# Reading a nanobody's interface with an ABM domain protein

The target, an ABM domain-containing protein from Alphaproteobacteria: MSYAVWAEVPIKSEHFEAACEAVADIVVETRGEAGCHRFEPYRAADGSPTVLIHERWNDRAAFDFHHAQDYTRAVYRKYEDWLSGPVRIRELSDLSER

The starting binder, a nanobody (VHH): QLQLVETGGGLVKPGGSLRLSCVVSGFSFVSSQLAWVRQAPGKELEWVSSILVRIDLTAYEDSVKGRFTISTDNAKNTLYLQMSSLKPEDTAVYYCARTIQSTGEIDYWGQGTQVTVSS

Computed backbone of the complex, before any changes:
Amino acid sequence: MSYAVWAEVPIKSEHFEAACEAVADIVVETRGEAGCHRFEPYRAADGSPTVLIHERWNDRAAFDFHHAQDYTRAVYRKYEDWLSGPVRIRELSDLSER
Amino acid sequence: QLQLVETGGGLVKPGGSLRLSCVVSGFSFVSSQLAWVRQAPGKELEWVSSILVRIDLTAYEDSVKGRFTISTDNAKNTLYLQMSSLKPEDTAVYYCARTIQSTGEIDYWGQGTQVTVSS
């Protein structure tokens, strides 16, 4: 069973554009991971300073592998200074996909 | 039963240091998002720092950045807040809290530990 999440990352307004760039910079490497099925970052159309990510992984171990990668850790070091509050993560179950 | 037990508060002079500890039981430590929050007398509850334990994603509110460090000892189910360069405005009751991962809202917190920064 794959592991799917919707992540919402609240960012301080003055760092929001840089936060979007930082996550966008790792999309290609992330999608190249054998265990990554989906890694799709978004910004909200209403302009909220929140990075939104739809992710899907082989399993939780694949999720953990992604989070151990140097390029992912580099983003998190920047985000440590840029987050405006706790990250929100919702685990998802498929309704229609098989 | 869910428990979060804070220790390590006390009275310190400006510029001093304290380390707060929070021992957690009754839920998965590694699968949680934990926070330090504080409340000064007559003030609203203020988020100080958080950690998403599994992925070691930490964050700090601006006024404590560079002075406070959040960390964990996963083997001991313990959350820490190392506070340095303490200022009078850091005076508050500090709570260890669990947040609901989907909303960021606090669903459990401990009794709190008093930190007083005064000359």
């Amino acid at each position: 069973m794959s592991y799917a999440v919707w992540a919402e990352v609240p960012i301080k307004s003055e760092h929001f554009e840089a936060a979007c760039e930082a996550v966008a910079d790792i999309v290609v490497e992330t999608r190249g991971e054998a265990g990554c099925h989906r890694f799709e970052p978004y910004r909200a159309a209403d302009g909220s300073p929140t990075v939104l990510i739809h992710e899907r992984w082989n399993d939780r171990a694949a999720f953990d592998f992604h989070h151990a990668q140097d390029y992912t850790r580099a983003v998190y070091r920047k985000y440590e200074d840029w987050l405006s509050g706790p990250v929100r993560i919702r685990e998802l179950s498929d309704l229609s996909e098989r | 039963q869910l428990q979060l037990v804070e220790t390590g508060g006390g009275l310190v002079k400006p510029g001093g240091s304290l380390r707060l500890s929070c021992v957690v039981s009754g839920f998965s430590f590694v699968s949680s998002q934990l926070a330090w929050v504080r409340q000064a007398p007559g003030k609203e509850l203020e988020w100080v720092s958080s950690i998403l334990v599994r992925i070691d994603l930490t964050a700090y509110e601006d006024s404590v950045k560079g002075r406070f460090t959040i960390s964990t000892d996963n083997a001991k189910n313990t959350l820490y807040l190392q506070m340095s360069s303490l200022k009078p405005e850091d005076t508050a009751v500090y709570y260890c809290a669990r947040t609901i991962q989907s909303t960021g809202e606090i669903d459990y917190w401990g009794q709190g530990t008093q930190v007083t920064v005064s000359s």

The site spans helices, a strand and loops. The binder's CDR2 lies against target helix residues including F63, D64, H67, R73, Y76 and E80. CDR1 and the framework meet the target loop from L83 to V87, with further framework contacts at target K12, E80 and D81. CDR3 runs beside the target strand from R88 to R90.

Residues are numbered sequentially along each chain, without an antibody numbering scheme. None of these binders has been made or assayed, so every structure and outcome is a prediction. Each candidate is a single edit of the current lead, initially the starting binder.

## CDR3 beside the strand

Binder S102 rests against target R90 and shares a backbone hydrogen bond with target I89. What does S102E do?

Predicted affinity rises, and this candidate becomes the current lead. E102 still lies against R90, though the bond to I89 is gone. A negative side chain probably suits the positive arginine, even with no salt bridge in the model.

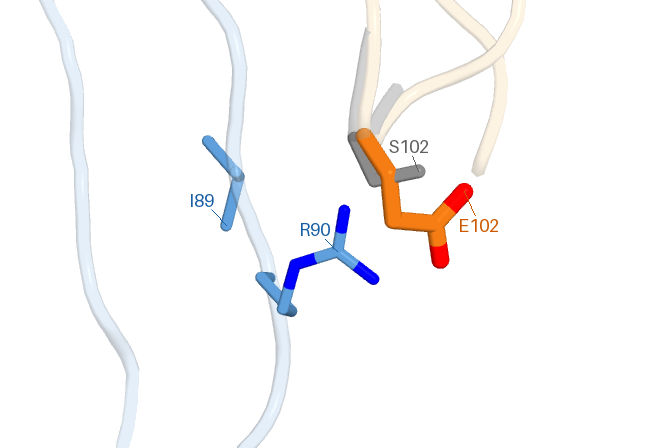
S102E beside target I89 and R90, with the old side chain gray, the new one orange and target residues blue. Dashes in these pictures mark polar contacts in a single prediction; only those that persist from model to model count as bonds in the text.

## CDR1 at the target loop

Binder Q33 sits against target P86 and hydrogen-bonds to the backbone of target V87. How does Q33M, similar in length but nonpolar, compare?

It is a far poorer predicted binder. M33 only grazes P86 and V87. Binder L57 gains contact with V87 but leaves target L83, binder W47 leaves target S84, and binder Y60 loses a hydrogen bond to target K12. The glutamine's amide may help seat the surrounding interface.

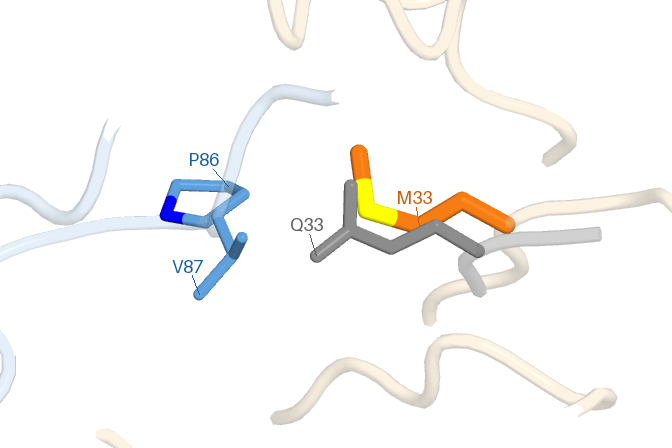
Q33M beside target P86 and V87.

What if the same glutamine gives way to a branched side chain, in Q33I?

Predicted affinity falls, though less steeply. I33 also hardly reaches P86 and V87, while binder S50 gains contact with P86 and binder Q101 touches and hydrogen-bonds to target I89. Neither replacement can reproduce the side-chain bond to V87, a likely reason for both losses, and Q33 stays.

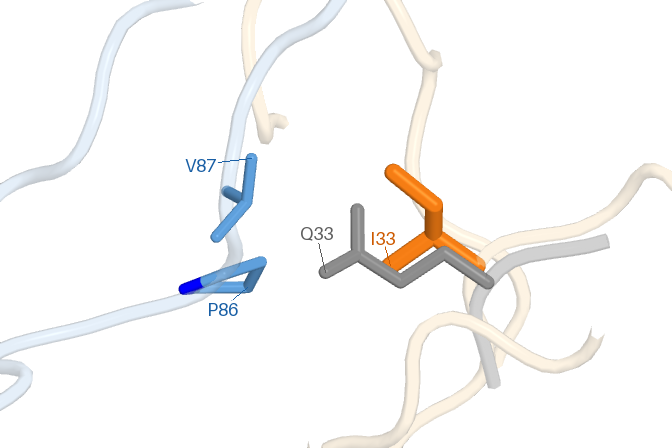
Q33I beside target P86 and V87.

## CDR2 against the helices

Binder I55 nestles among target F63, H67 and Y76, with its backbone hydrogen-bonded to target R73. How do these rings receive I55M?

The candidate is much less likely to bind, by the model. M55 keeps all the same partners, so the contacts do not explain the drop. Perhaps a compact, branched side chain fits here at less cost than a flexible one.

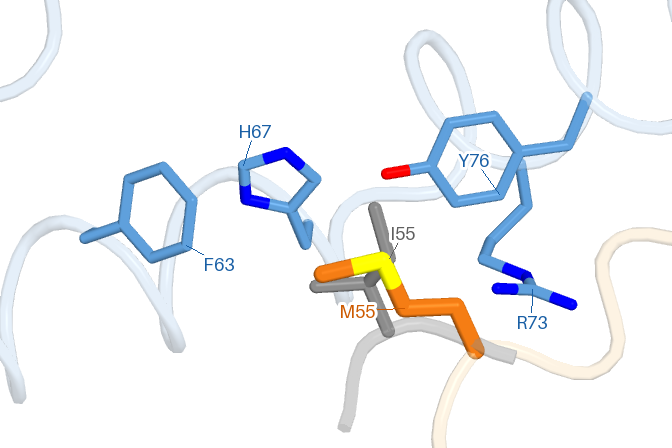
I55M among target F63, H67, R73 and Y76.

## CDR3 near target R88 and R90

Binder G104 only brushes target P86 and R88. What happens when G104W adds a large ring?

Predicted affinity falls sharply, and the model cannot place the binder reliably, leaving no new contacts to interpret. There may be no room for tryptophan, or CDR3 may need glycine's backbone freedom.

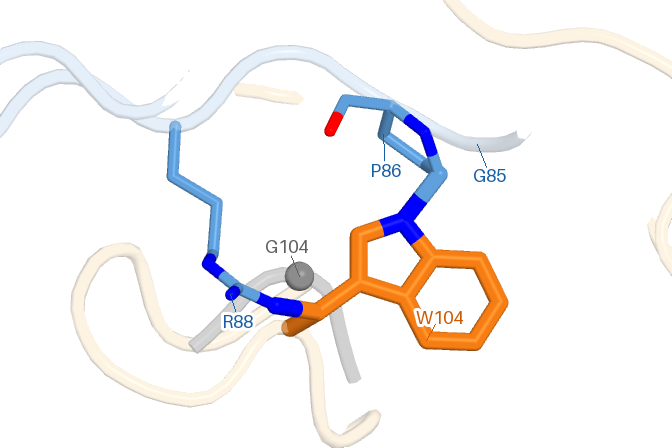
G104W near target G85, P86 and R88.

Binder E102 lies against target R90. How does the uncharged replacement E102M fare?

It is expected to reduce affinity greatly, so E102 stays. M102 still touches R90. Serine, glutamate and methionine all make that contact, which suggests that glutamate's advantage comes from its charge.

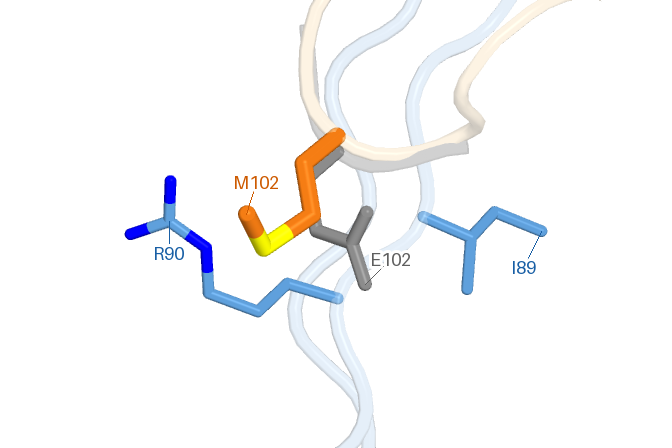
E102M beside target I89 and R90.

Next door, binder T103 scarcely meets target R88. What comes of the longer side chain in T103Q?

The result is a poorer predicted binder. Q103 engages R88 no more than threonine does, so the contacts offer no explanation. Threonine may instead help shape the loop.

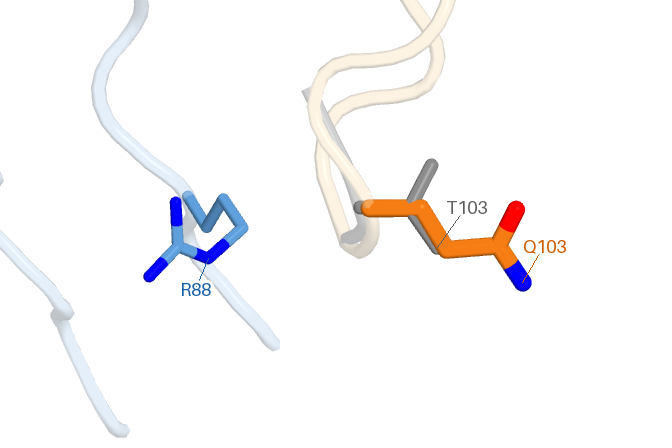
T103Q near target R88.

## CDR2 near target Y76, E80 and L83

Binder L57 leans on target Y76 and L83. What is the effect of L57K?

By the model, binding becomes far less likely, and no dependable arrangement of the complex emerges. Burying a charge among these largely nonpolar neighbors is probably costly.

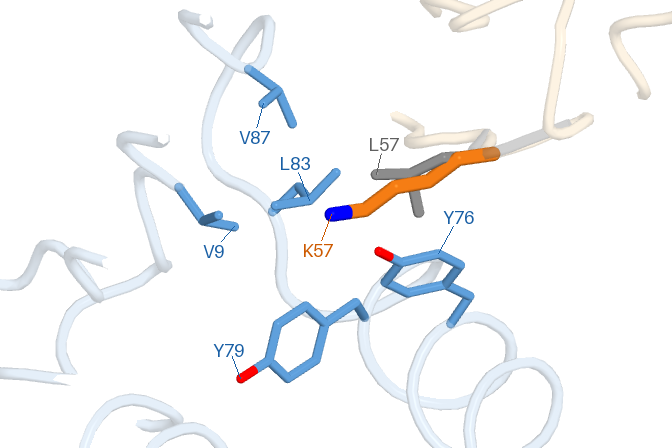
L57K, overlaid on the earlier design's pose, with target V9, Y76, Y79, L83 and V87.

Binder T58 both touches and hydrogen-bonds to target E80. What follows when T58A removes its hydroxyl?

Predicted affinity is about unchanged, and the current lead keeps T58. A58 still touches E80 without the hydrogen bond, so that bond appears to contribute little.

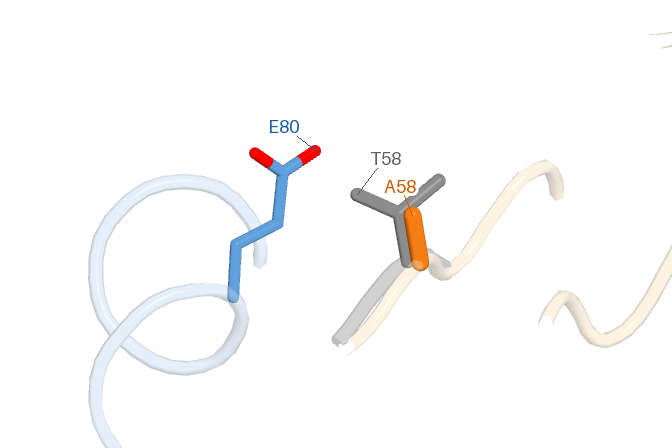
T58A beside target E80.

## The base of CDR3

Binder T99 makes only glancing contact with target P86. How does T99Q fare?

This edit is expected to reduce affinity. Q99 does settle against P86, but binder Q33 loses that contact and binder W47 leaves target S84 and G85. New contacts from binder L52, L57 and K65 apparently do not compensate. The longer side chain may be displacing useful neighbors.

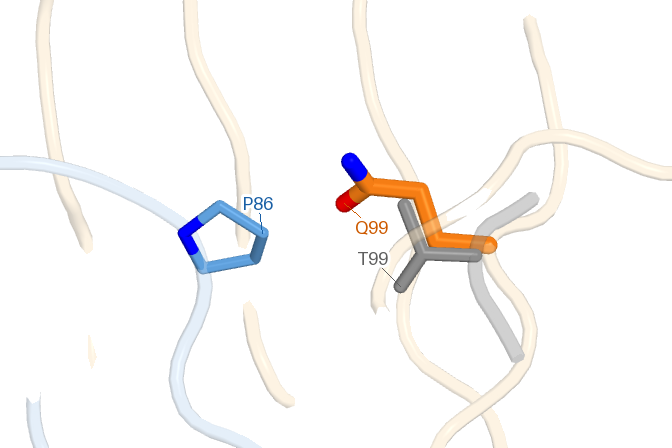
T99Q beside target P86.

## Between the helices and the strand

Binder R54 forms a salt bridge with target D64 while pressing against the similarly charged target R60. What does R54K make of this mixed setting?

Predicted affinity falls. K54 keeps the salt bridge and avoids the nearby positive charge, but it gives up the packing against R60, and binder D56 loses its backbone hydrogen bond to target R73. Arginine's broad, flat end may gain more from packing than it loses to repulsion.

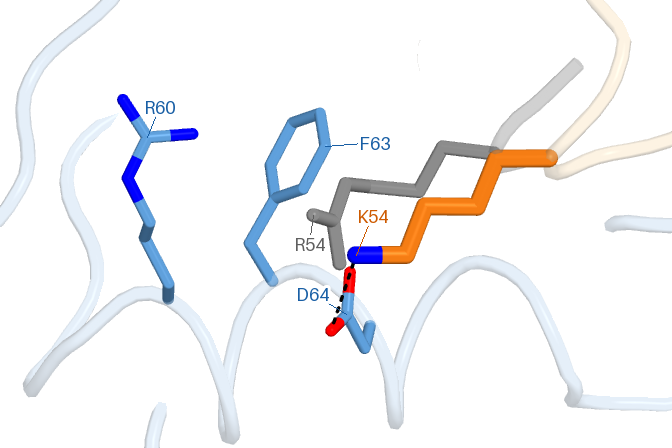
R54K with target R60, F63 and D64.

Binder Q101 holds target I89 through a hydrogen bond between their backbones. What happens with Q101L?

This candidate is a better predicted binder and becomes the current lead, carrying Q101L/S102E. L101 keeps the bond and adds packing against I89, while binder T99 now rests on target P86. Leucine plausibly offers the nonpolar isoleucine a better partner.

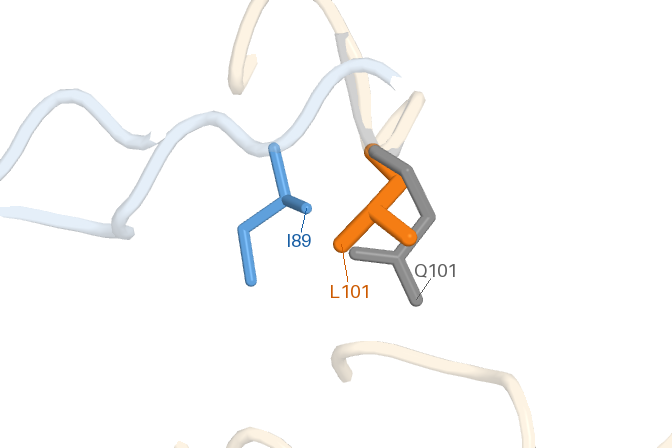
Q101L beside target I89.

In this lead, binder R54 touches target F63 as well as R60, and still pairs with target D64. How does an aromatic ring do here, in R54Y?

Predicted affinity drops steeply. Y54 lies against R60 and F63, but the salt bridge is gone. Lysine keeps that bridge and costs less, so the positive charge facing D64 seems important.

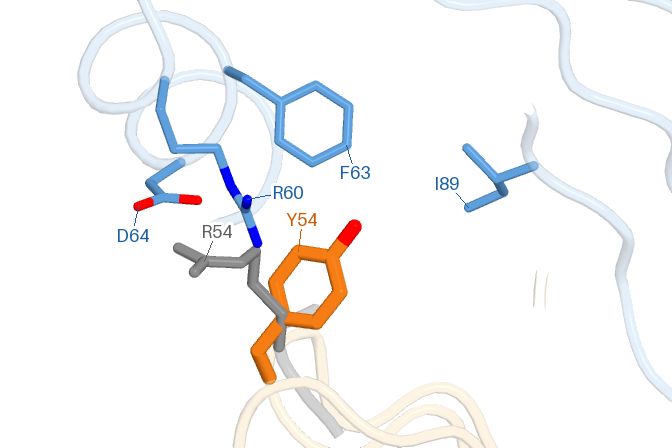
R54Y with target R60, F63, D64 and I89.

Binder L52 is only just within reach of target V87 and I89. What does L52M change?

The model makes this candidate less likely to bind. M52 now meets I89, but binder L101 loses its packing there. The two side chains may compete for the same surface.

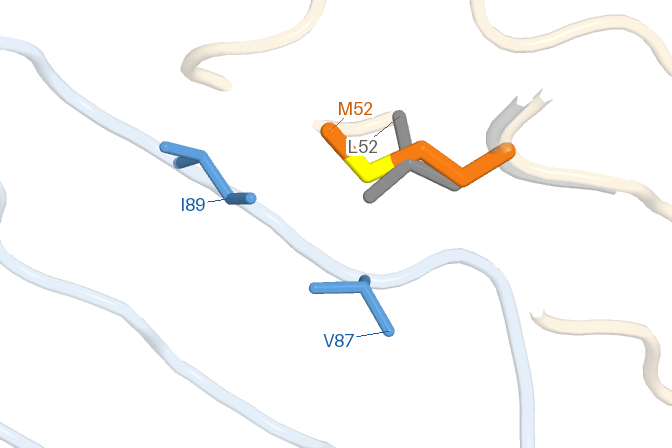
L52M near target V87 and I89.

## CDR2 where helix meets loop

Binder T58 still hydrogen-bonds to target E80. What does the positive side chain of T58K bring?

It is expected to enhance affinity, and the edit joins the current lead. K58 lies against E80 without the hydrogen bond, and binder L101 loses its packing against target I89. Since alanine does about as well as threonine, the gain probably reflects attraction between opposite charges, although no salt bridge is modelled.

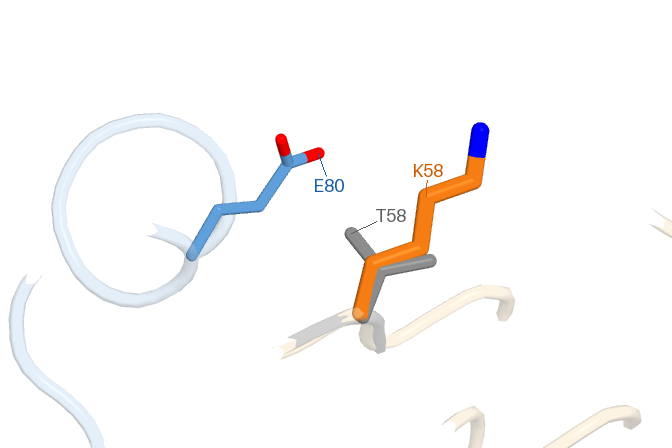
T58K beside target E80.

Binder L57 remains against target Y76 and L83. How does a larger nonpolar side chain fare, in L57W?

It gives a far poorer predicted binder. W57 keeps both partners and reaches target V9, Y79 and V87, while binder L101 regains its packing against target I89. However, binder I55 loses target F63, and binder D56 loses its salt bridge to target R73. The bulky ring probably pushes CDR2 out of position, at a cost that the added contacts cannot repay.

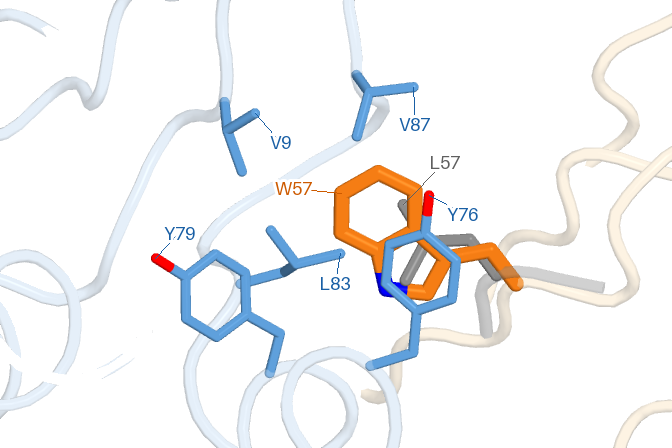
L57W among target V9, Y76, Y79, L83 and V87.

## The whole interface

The best design of the series carries T58K/Q101L/S102E. It is a far better predicted binder than the start, and its interface is modelled with confidence.

Its sequence: QLQLVETGGGLVKPGGSLRLSCVVSGFSFVSSQLAWVRQAPGKELEWVSSILVRIDLKAYEDSVKGRFTISTDNAKNTLYLQMSSLKPEDTAVYYCARTILETGEIDYWGQGTQVTVSS

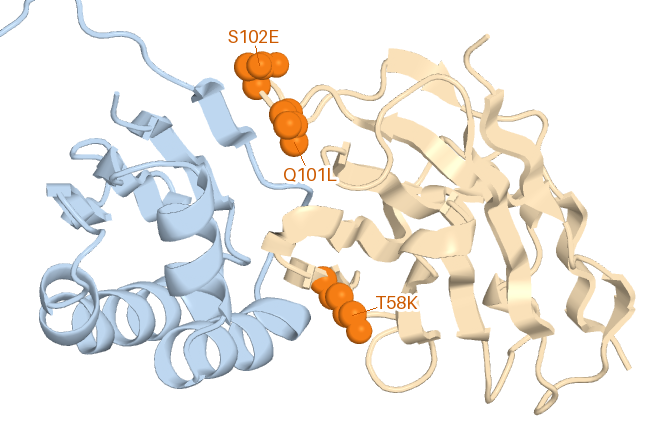
The final complex, with the target pale blue, the binder pale orange and the side chains of T58K/Q101L/S102E as orange spheres.

So what does this target want from a binder? At the center, the predictions favor nonpolar side chains of moderate size: I55 against target F63, H67 and Y76, and L57 against target Y76 and L83. They also favor Q33, hydrogen-bonded to the backbone of target V87, and L101 beside target I89, although the leucine's packing varies between models.

Around these, the predictions favor complementary charges: binder R54 facing target D64, K58 beside target E80, and E102 beside target R90. Binder D56, paired with target R73, and framework W47 on the target loop also appear to support the interface, though no edit tests them directly.

The predictions disfavor nonpolar replacements at binder position 33, methionine at 52, 55 or 102, lysine or tyrosine at 54, a positive charge or a large ring at 57, glutamine at 99 or 103, and tryptophan in place of G104. Any contact that an edit adds has to be weighed against those its neighbors lose.